The target is a DUF4440 domain-containing protein from Bdellovibrio.

Target sequence: MNAPNKEEILNLENRYWDAMKTKDVEAAVSLTKFPCTVTGPDGVRSIDEEQYRQMMSSMTSTDHFKDIEINEPQFTVLNDDAALLTYNIEVKGMKMLDVSTWVRENGKWVCAYHSENPLH

Starting minibinder sequence: SVAERVFDEAEDRFFDRARDRGRVTRDEVADILIEAIEKFSKKSGSLSEERKEKIKSAVRDYAFKGQSDKGNVTFLEATFILALVMNRLQ

Co-folded model of the target and the binder:
């Protein structure tokens, strides 16, 4: 198996945001390792598949996701089956620093970790 | 729909506070949802104190356990909380 490259991981991250933008529950679930660890500035949550599915199906609008674009991505290879992608997004004038950890399991890439922190 | 409008308004208010203050707390997510609901209610004005407390309790249930009520809530966490709370209130 080849080590991941930036374009490959960036494509995965964009597919995940597209799933959020379109409320594509199965696409989002298929791209997620469960339990998925999510952190912000003040905490951590471990999210299982059932809770994640419930959240995705309960969103009544995805309008605030529609213009999200990955800015200034930085790519770090951890090994042949793991990588970090660090980037900025901006929503409604608020800039945020996001980090995803992608792992390859059974030939498939899944996101195992995501963090999001406001930038000031 | 009304639910879509409330959700969008709540997220608009989240970003307004995040830009103004640099953070949105767990308690503020509840306030934001209450404000959004009240904006689109044409009936007798404010939600009852009982309904407001129900909303606050639901927000605590979906936020990170053990987290301070002053803990900063990210955009994605706010989306998670709002979606689940609104579904529970139906």
């Amino acid at each position: 198996m080849n080590a991941p490259n930036k374009e490959e991981i960036l494509n995965l991250e964009n597919r995940y945001w597209d799933a959020m933008k379109t409320k594509d529950v199965e696409a989002a679930v298929s791209l997620t390792k469960f339990p998925c660890t999510v952190t912000g500035p003040d905490g951590v949550r471990s999210i299982d598949e059932e809770q994640y599915r419930q959240m995705m199906s309960s969103m009544t609008s995805t309008d605030h996701f529609k213009d999200i674009e990955i800015n200034e991505p930085q790519f770090t290879v951890l090994n042949d089956d793991a990588a970090l992608l660090t980037y900025n997004i901006e929503v409604k004038g608020m800039k945020m620093l996001d980090v995803s950890t992608w792992v390859r399991e059974n030939g498939k890439w899944v996101c195992a970790y995501h963090s999001e922190n406001p930038l000031h | 729909s009304v639910a879509e409008r409330v959700f969008d308004e709540a997220e608009d208010r989240f970003f307004d506070r995040a830009r103004d203050r640099g953070r949105v707390t767990r308690d503020e997510v509840a306030d934001i949802l209450i404000e959004a609901i009240e904006k689109f209610s044409k009936k007798s004005g404010s939600l009852s104190e009982e309904r407001k407390e129900k909303i606050k309790s639901a927000v605590r249930d979906y936020a990170f356990k053990g987290q301070s009520d002053k803990g900063n809530v990210t955009f994605l966490e706010a989306t998670f909380i709002l979606a689940l709370v609104m579904n529970r209130l139906q």

Every structure and every change in binding described here is computed, not measured.

The first design puts proline in place of the binder's Phe75, which rests against target His64, Phe65 and Met96 and makes a backbone hydrogen bond to Glu116. The substitution is predicted to weaken binding greatly, and no reliable complex emerges. Proline lacks both the aromatic ring and a backbone NH, so it probably gives up packing and hydrogen bonding at once. The starting binder remains the incumbent, the best design so far.

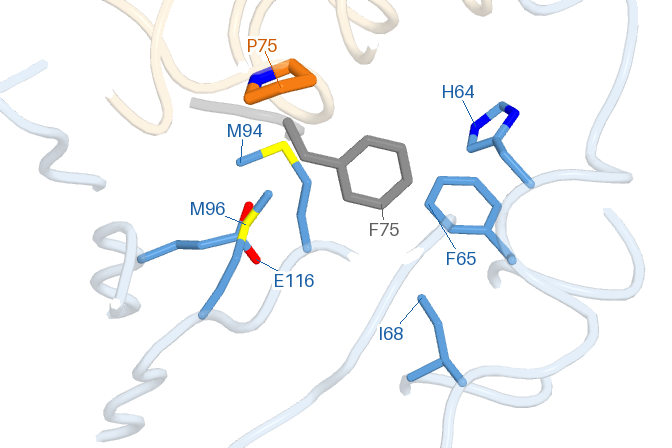
Proline in place of Phe75 near target His64, Phe65, Met96 and Glu116, with the old side chain gray, the new one orange and target residues blue. Each close-up shows one of several predicted models, with close polar atoms joined by dashes; the discussion ignores those that don't recur across predictions.

The next design has leucine in place of Phe7, which touches target Ser61, and tyrosine in place of Phe64, which lies along target Gly43, Val44 and Arg45. In prediction, the pair is a setback. Leu7 shifts to target Thr60 and Tyr64 extends to target Val38, Thr39 and Gly40, while binder Arg19 loses its hydrogen bond to the backbone of target Lys92. Neither substitution can be blamed separately.

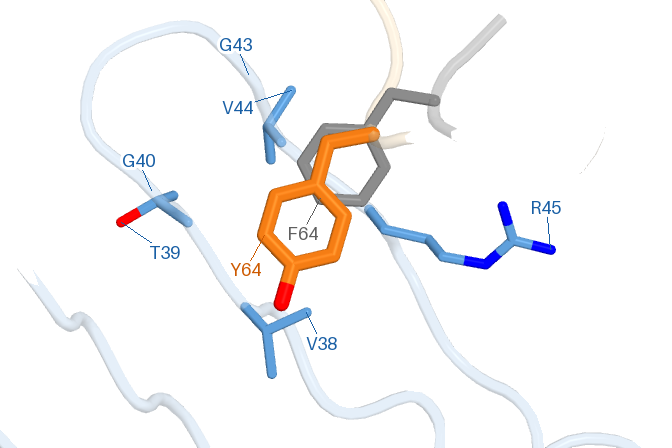
Tyrosine in place of Phe64, beside target Val38 to Gly40 and Gly43 to Arg45.

Isoleucine is tried in place of Leu76, which nestles against target Trp17, Phe65 and Glu116 and hydrogen bonds to Glu116 through its backbone. Modelled engagement is much reduced relative to the incumbent. Ile76 keeps only Trp17, and both it and binder Phe75 lose their bonds to Glu116. Branching closer to the backbone may keep this helix from seating properly.

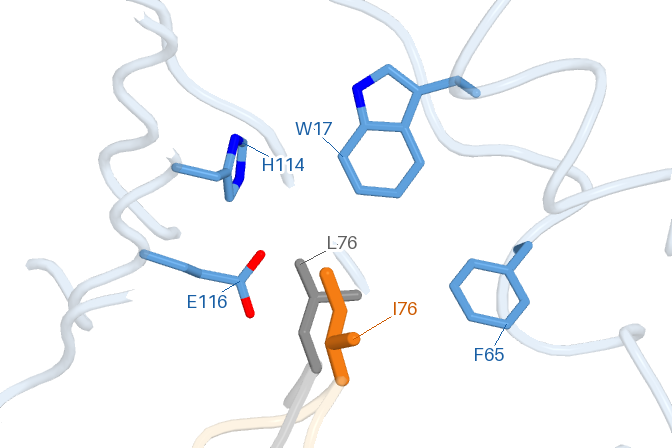
Isoleucine in place of Leu76, with target Trp17, Phe65, His114 and Glu116.

Glutamine goes in place of Phe15, whose ring contacts target His64, Val91, Lys92 and Met94. The predicted result is a large loss, with no dependable placement of the binder. A flexible polar amide is probably a poor cover for this largely greasy patch.

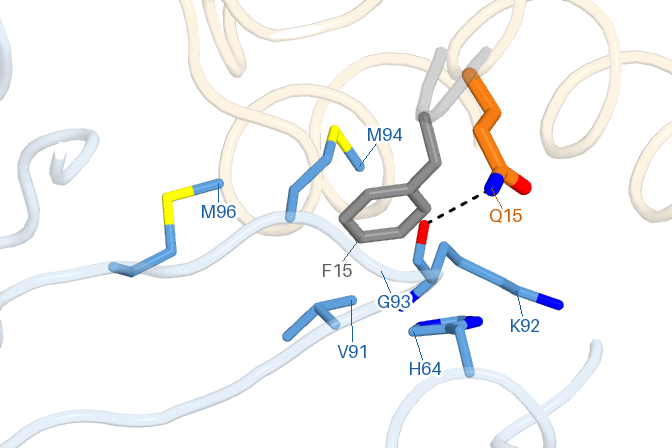
Glutamine in place of Phe15, among target His64, Val91, Lys92 and Met94.

Another design combines leucine in place of Gly22, which grazes target Pro118, with arginine in place of Leu76, the partner of target Trp17 and Phe65. The predicted interface is far worse than the incumbent's, and the binder's position becomes uncertain. Burying a charge could be costly, but so could taking a glycine out of a loop.

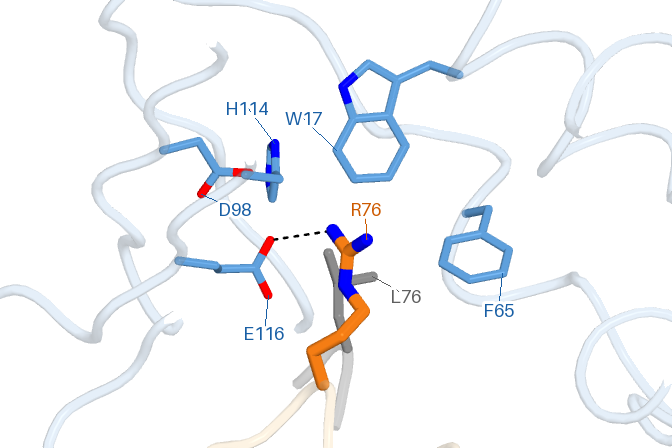
Arginine in place of Leu76, with target Trp17, Phe65, Asp98 and Glu116.

Glutamate in place of Leu76 presents an acid to the same target Trp17, Phe65 and Glu116. The complex is likely much looser than the incumbent's, and no convincing arrangement is found. The carboxylate would presumably shed water among aromatic rings while facing another negative charge.

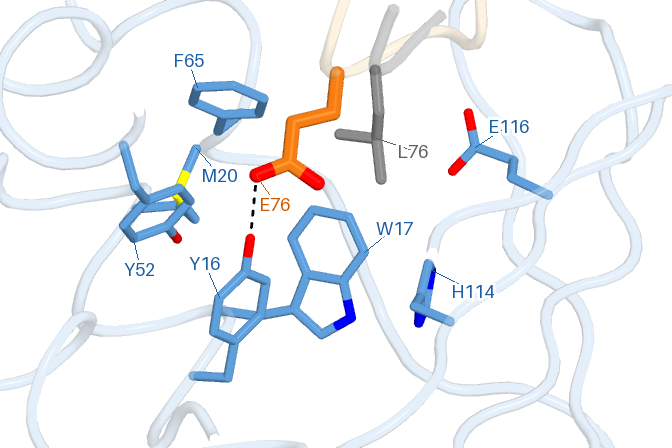
Glutamate in place of Leu76, with target Trp17, Met20, Phe65 and Glu116.

Phenylalanine in place of Leu76 offers that aromatic pocket a larger hydrophobic group. This is computed to weaken binding sharply. Phe76 keeps its hold on target Glu116 and reaches Val38, but leaves Trp17 and Phe65. The pocket seems to select for shape as well as greasiness.

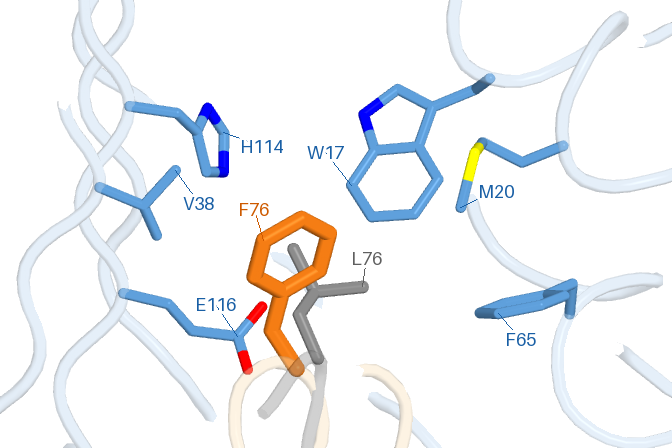
Phenylalanine in place of Leu76, with target Trp17, Val38, Phe65 and Glu116.

Next comes glutamine in place of Ala63, a loop residue whose backbone hydrogen bonds to target Arg45. The prediction is a major setback, without a trustworthy bound structure. Glutamine could make the same backbone bond, so the contacts do not explain this; its bulk may disturb the loop.

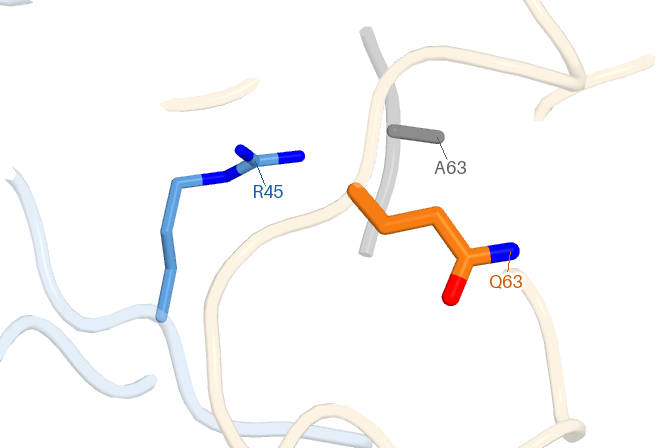
Glutamine in place of Ala63, overlaid on the earlier design's pose beside target Arg45.

Valine in place of Leu76 shortens the side chain facing target Trp17 and Phe65. Predicted engagement falls far below the incumbent's, and no clear binding mode appears. Valine branches early, like isoleucine, and probably also underfills the pocket.

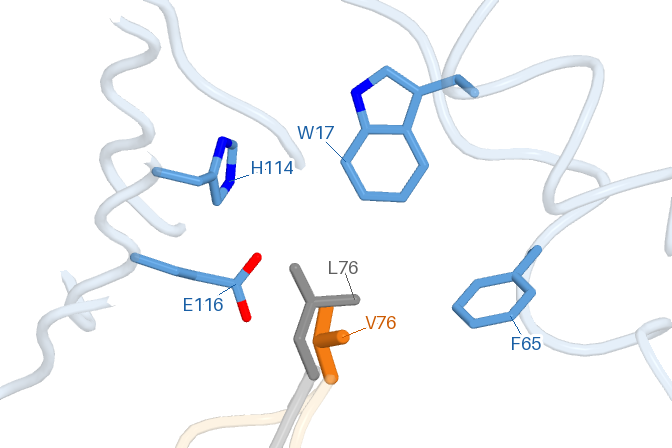
Valine in place of Leu76, with target Trp17, Phe65, His114 and Glu116.

The following design has asparagine in place of Asp12, which hydrogen bonds to target His64 and forms a salt bridge with Lys92, and phenylalanine in place of Gly22, at the fringe of target Pro118. Together they bring a heavy predicted loss, leaving the complex unresolved. Asparagine cannot form the salt bridge, but the altered loop may be equally responsible.

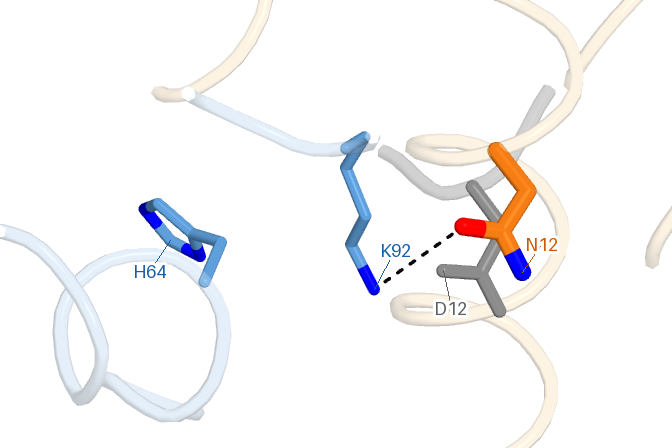
Asparagine in place of Asp12, with target His64 and Lys92.

Still on the starting binder, methionine goes in place of Phe64, along target Gly43 to Arg45, and arginine in place of Asn72, which touches target Pro41 and makes a backbone hydrogen bond to Asp42. The modelled interface is better, and this design becomes the incumbent. Both retain the old contacts, with Met64 adding target Val38, Thr39 and Gly40, and Arg72 adding Pro118. Methionine may mould itself to the strand, and arginine may suit the acidic Asp42. The credit cannot be divided, and Tyr64 had the same reach in a design that fared worse.

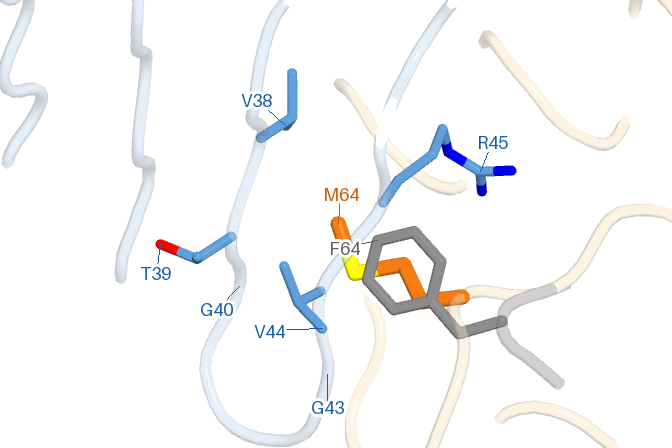
Methionine in place of Phe64, beside target Val38 to Gly40 and Gly43 to Arg45.

On this new background, isoleucine is again put in place of Leu76, against target Trp17, Phe65 and Glu116. The complex is likely looser than the incumbent's. Ile76 now touches all three, but its backbone bond to Glu116 is missing, and binder Glu77 loses a salt bridge with target Arg45. Leucine's shape again appears to position the helix better.

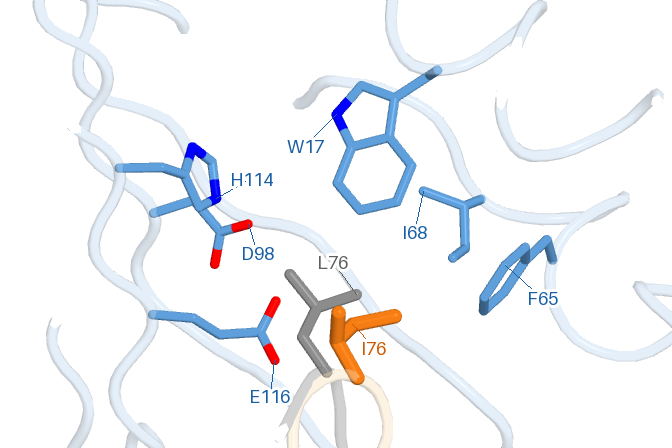
Isoleucine in place of Leu76, with target Trp17, Phe65, Ile68 and Glu116.

Histidine is tried in place of Tyr62, another residue whose backbone bonds to target Arg45. It is expected to weaken binding substantially. The bond survives, but binder Phe80 parts from target Arg45 and Gln51, suggesting that the tyrosine helps hold neighbouring side chains in position.

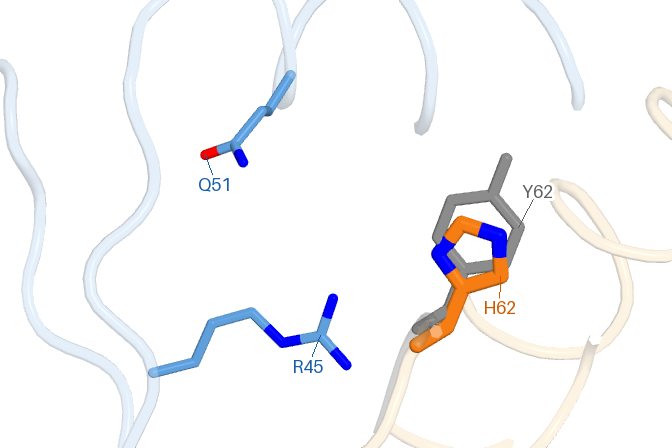
Histidine in place of Tyr62, with target Arg45 and Gln51.

Glutamine in place of Glu77 neutralizes the binder's salt-bridge partner for target Arg45. The computed outcome is a severe setback. Gln77 makes no lasting contact with the target, and binder Met64 and Phe80 both lose touch with Arg45. The charge pair probably holds that arginine where they can lean on it.

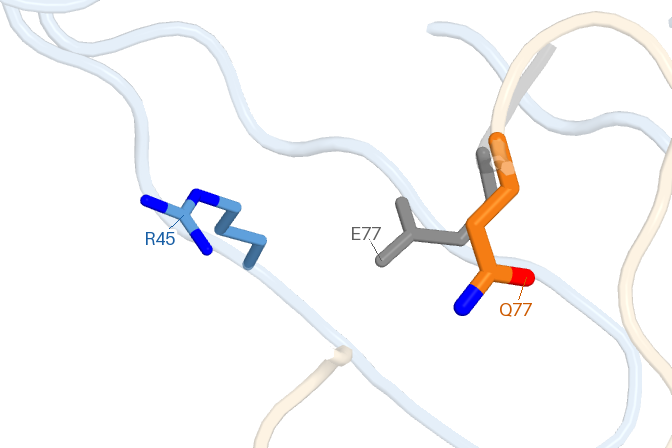
Glutamine in place of Glu77, with target Arg45.

Lysine goes in place of Arg21, which has no persistent contact with the target. Predicted engagement is comparable to the incumbent's. The lysine also stays clear of the target and keeps the charge, so little presumably changes. Arg21 is retained.

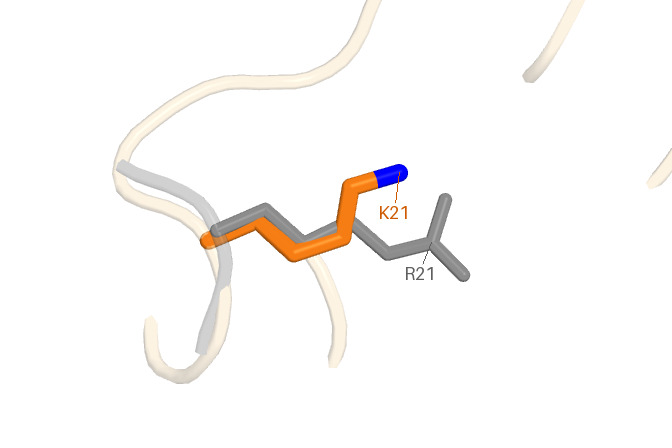
Lysine in place of Arg21, with no target residue close enough to draw.

Alanine is put in place of Glu4, which only brushes target Thr60 and Ser61. The prediction is a gain, making this the incumbent. Ala4 and binder Ala3 now both pack against Thr60. A small, helix-favoring side chain probably lets the start of the helix settle closer.

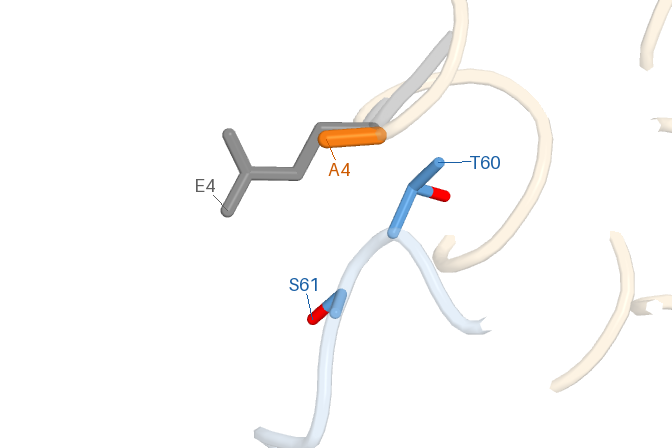
Alanine in place of Glu4, with target Thr60 and Ser61.

Alanine then goes in place of Gly71, a loop residue that skims target Asp42. The predicted interface improves on the incumbent's, and the substitution is kept. Ala71 itself still hardly meets the target, but binder Arg72 now packs against Asp42 and binder Arg19 bonds to the backbone of target Lys92. Other contacts disappear, including the hydrogen bond from binder Thr74 to target Glu116. The contacts give no clear explanation, though alanine may stiffen the loop.

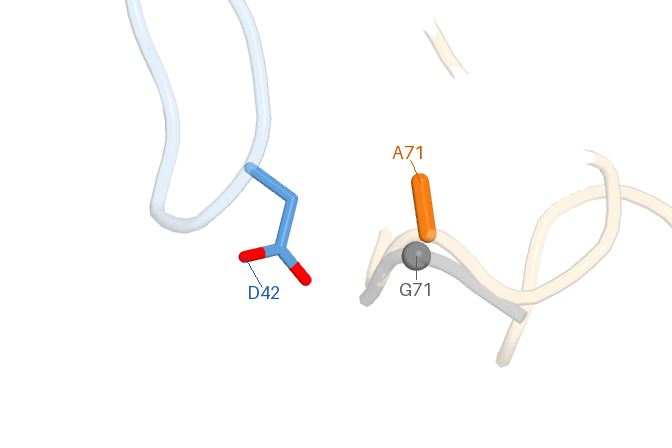
Alanine in place of Gly71, with target Asp42.

That design is the best overall, carrying Ala4, Met64, Ala71 and Arg72. Its interface is modelled with confidence, and it is predicted to bind far better than the starting binder.

Final sequence: SVAARVFDEAEDRFFDRARDRGRVTRDEVADILIEAIEKFSKKSGSLSEERKEKIKSAVRDYAMKGQSDKARVTFLEATFILALVMNRLQ

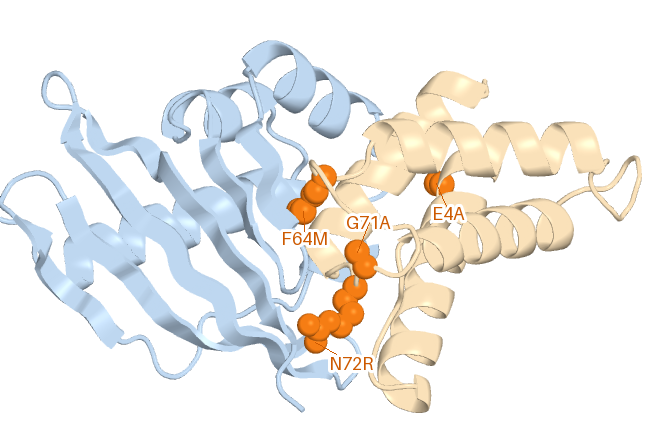
The final complex, with the target pale blue, the binder pale orange and the substituted side chains as orange spheres.

The predictions favor a binder that preserves its hydrophobic anchors. Phe15 covers target His64, Val91 and Met94, Phe75 meets target Phe65 and Met96, and Leu76 fits against target Trp17 and Phe65, with positions 75 and 76 both bonding to target Glu116 through their backbones. Position 76 prefers leucine to every alternative tried, whether charged, aromatic or branched near the backbone. Proline at 75 and glutamine at 15 are best avoided.

Around target Arg45, the predictions favor an acid at binder position 77, tyrosine at 62 and alanine at 63, with Phe80 packed alongside. Asp12 pairs with target Lys92, although it was never changed alone. The predicted gains come from the edges: a small residue at position 4 against target Thr60, alanine at 71, and methionine at 64 together with arginine at 72 along the target's stretch from Val38 to Arg45.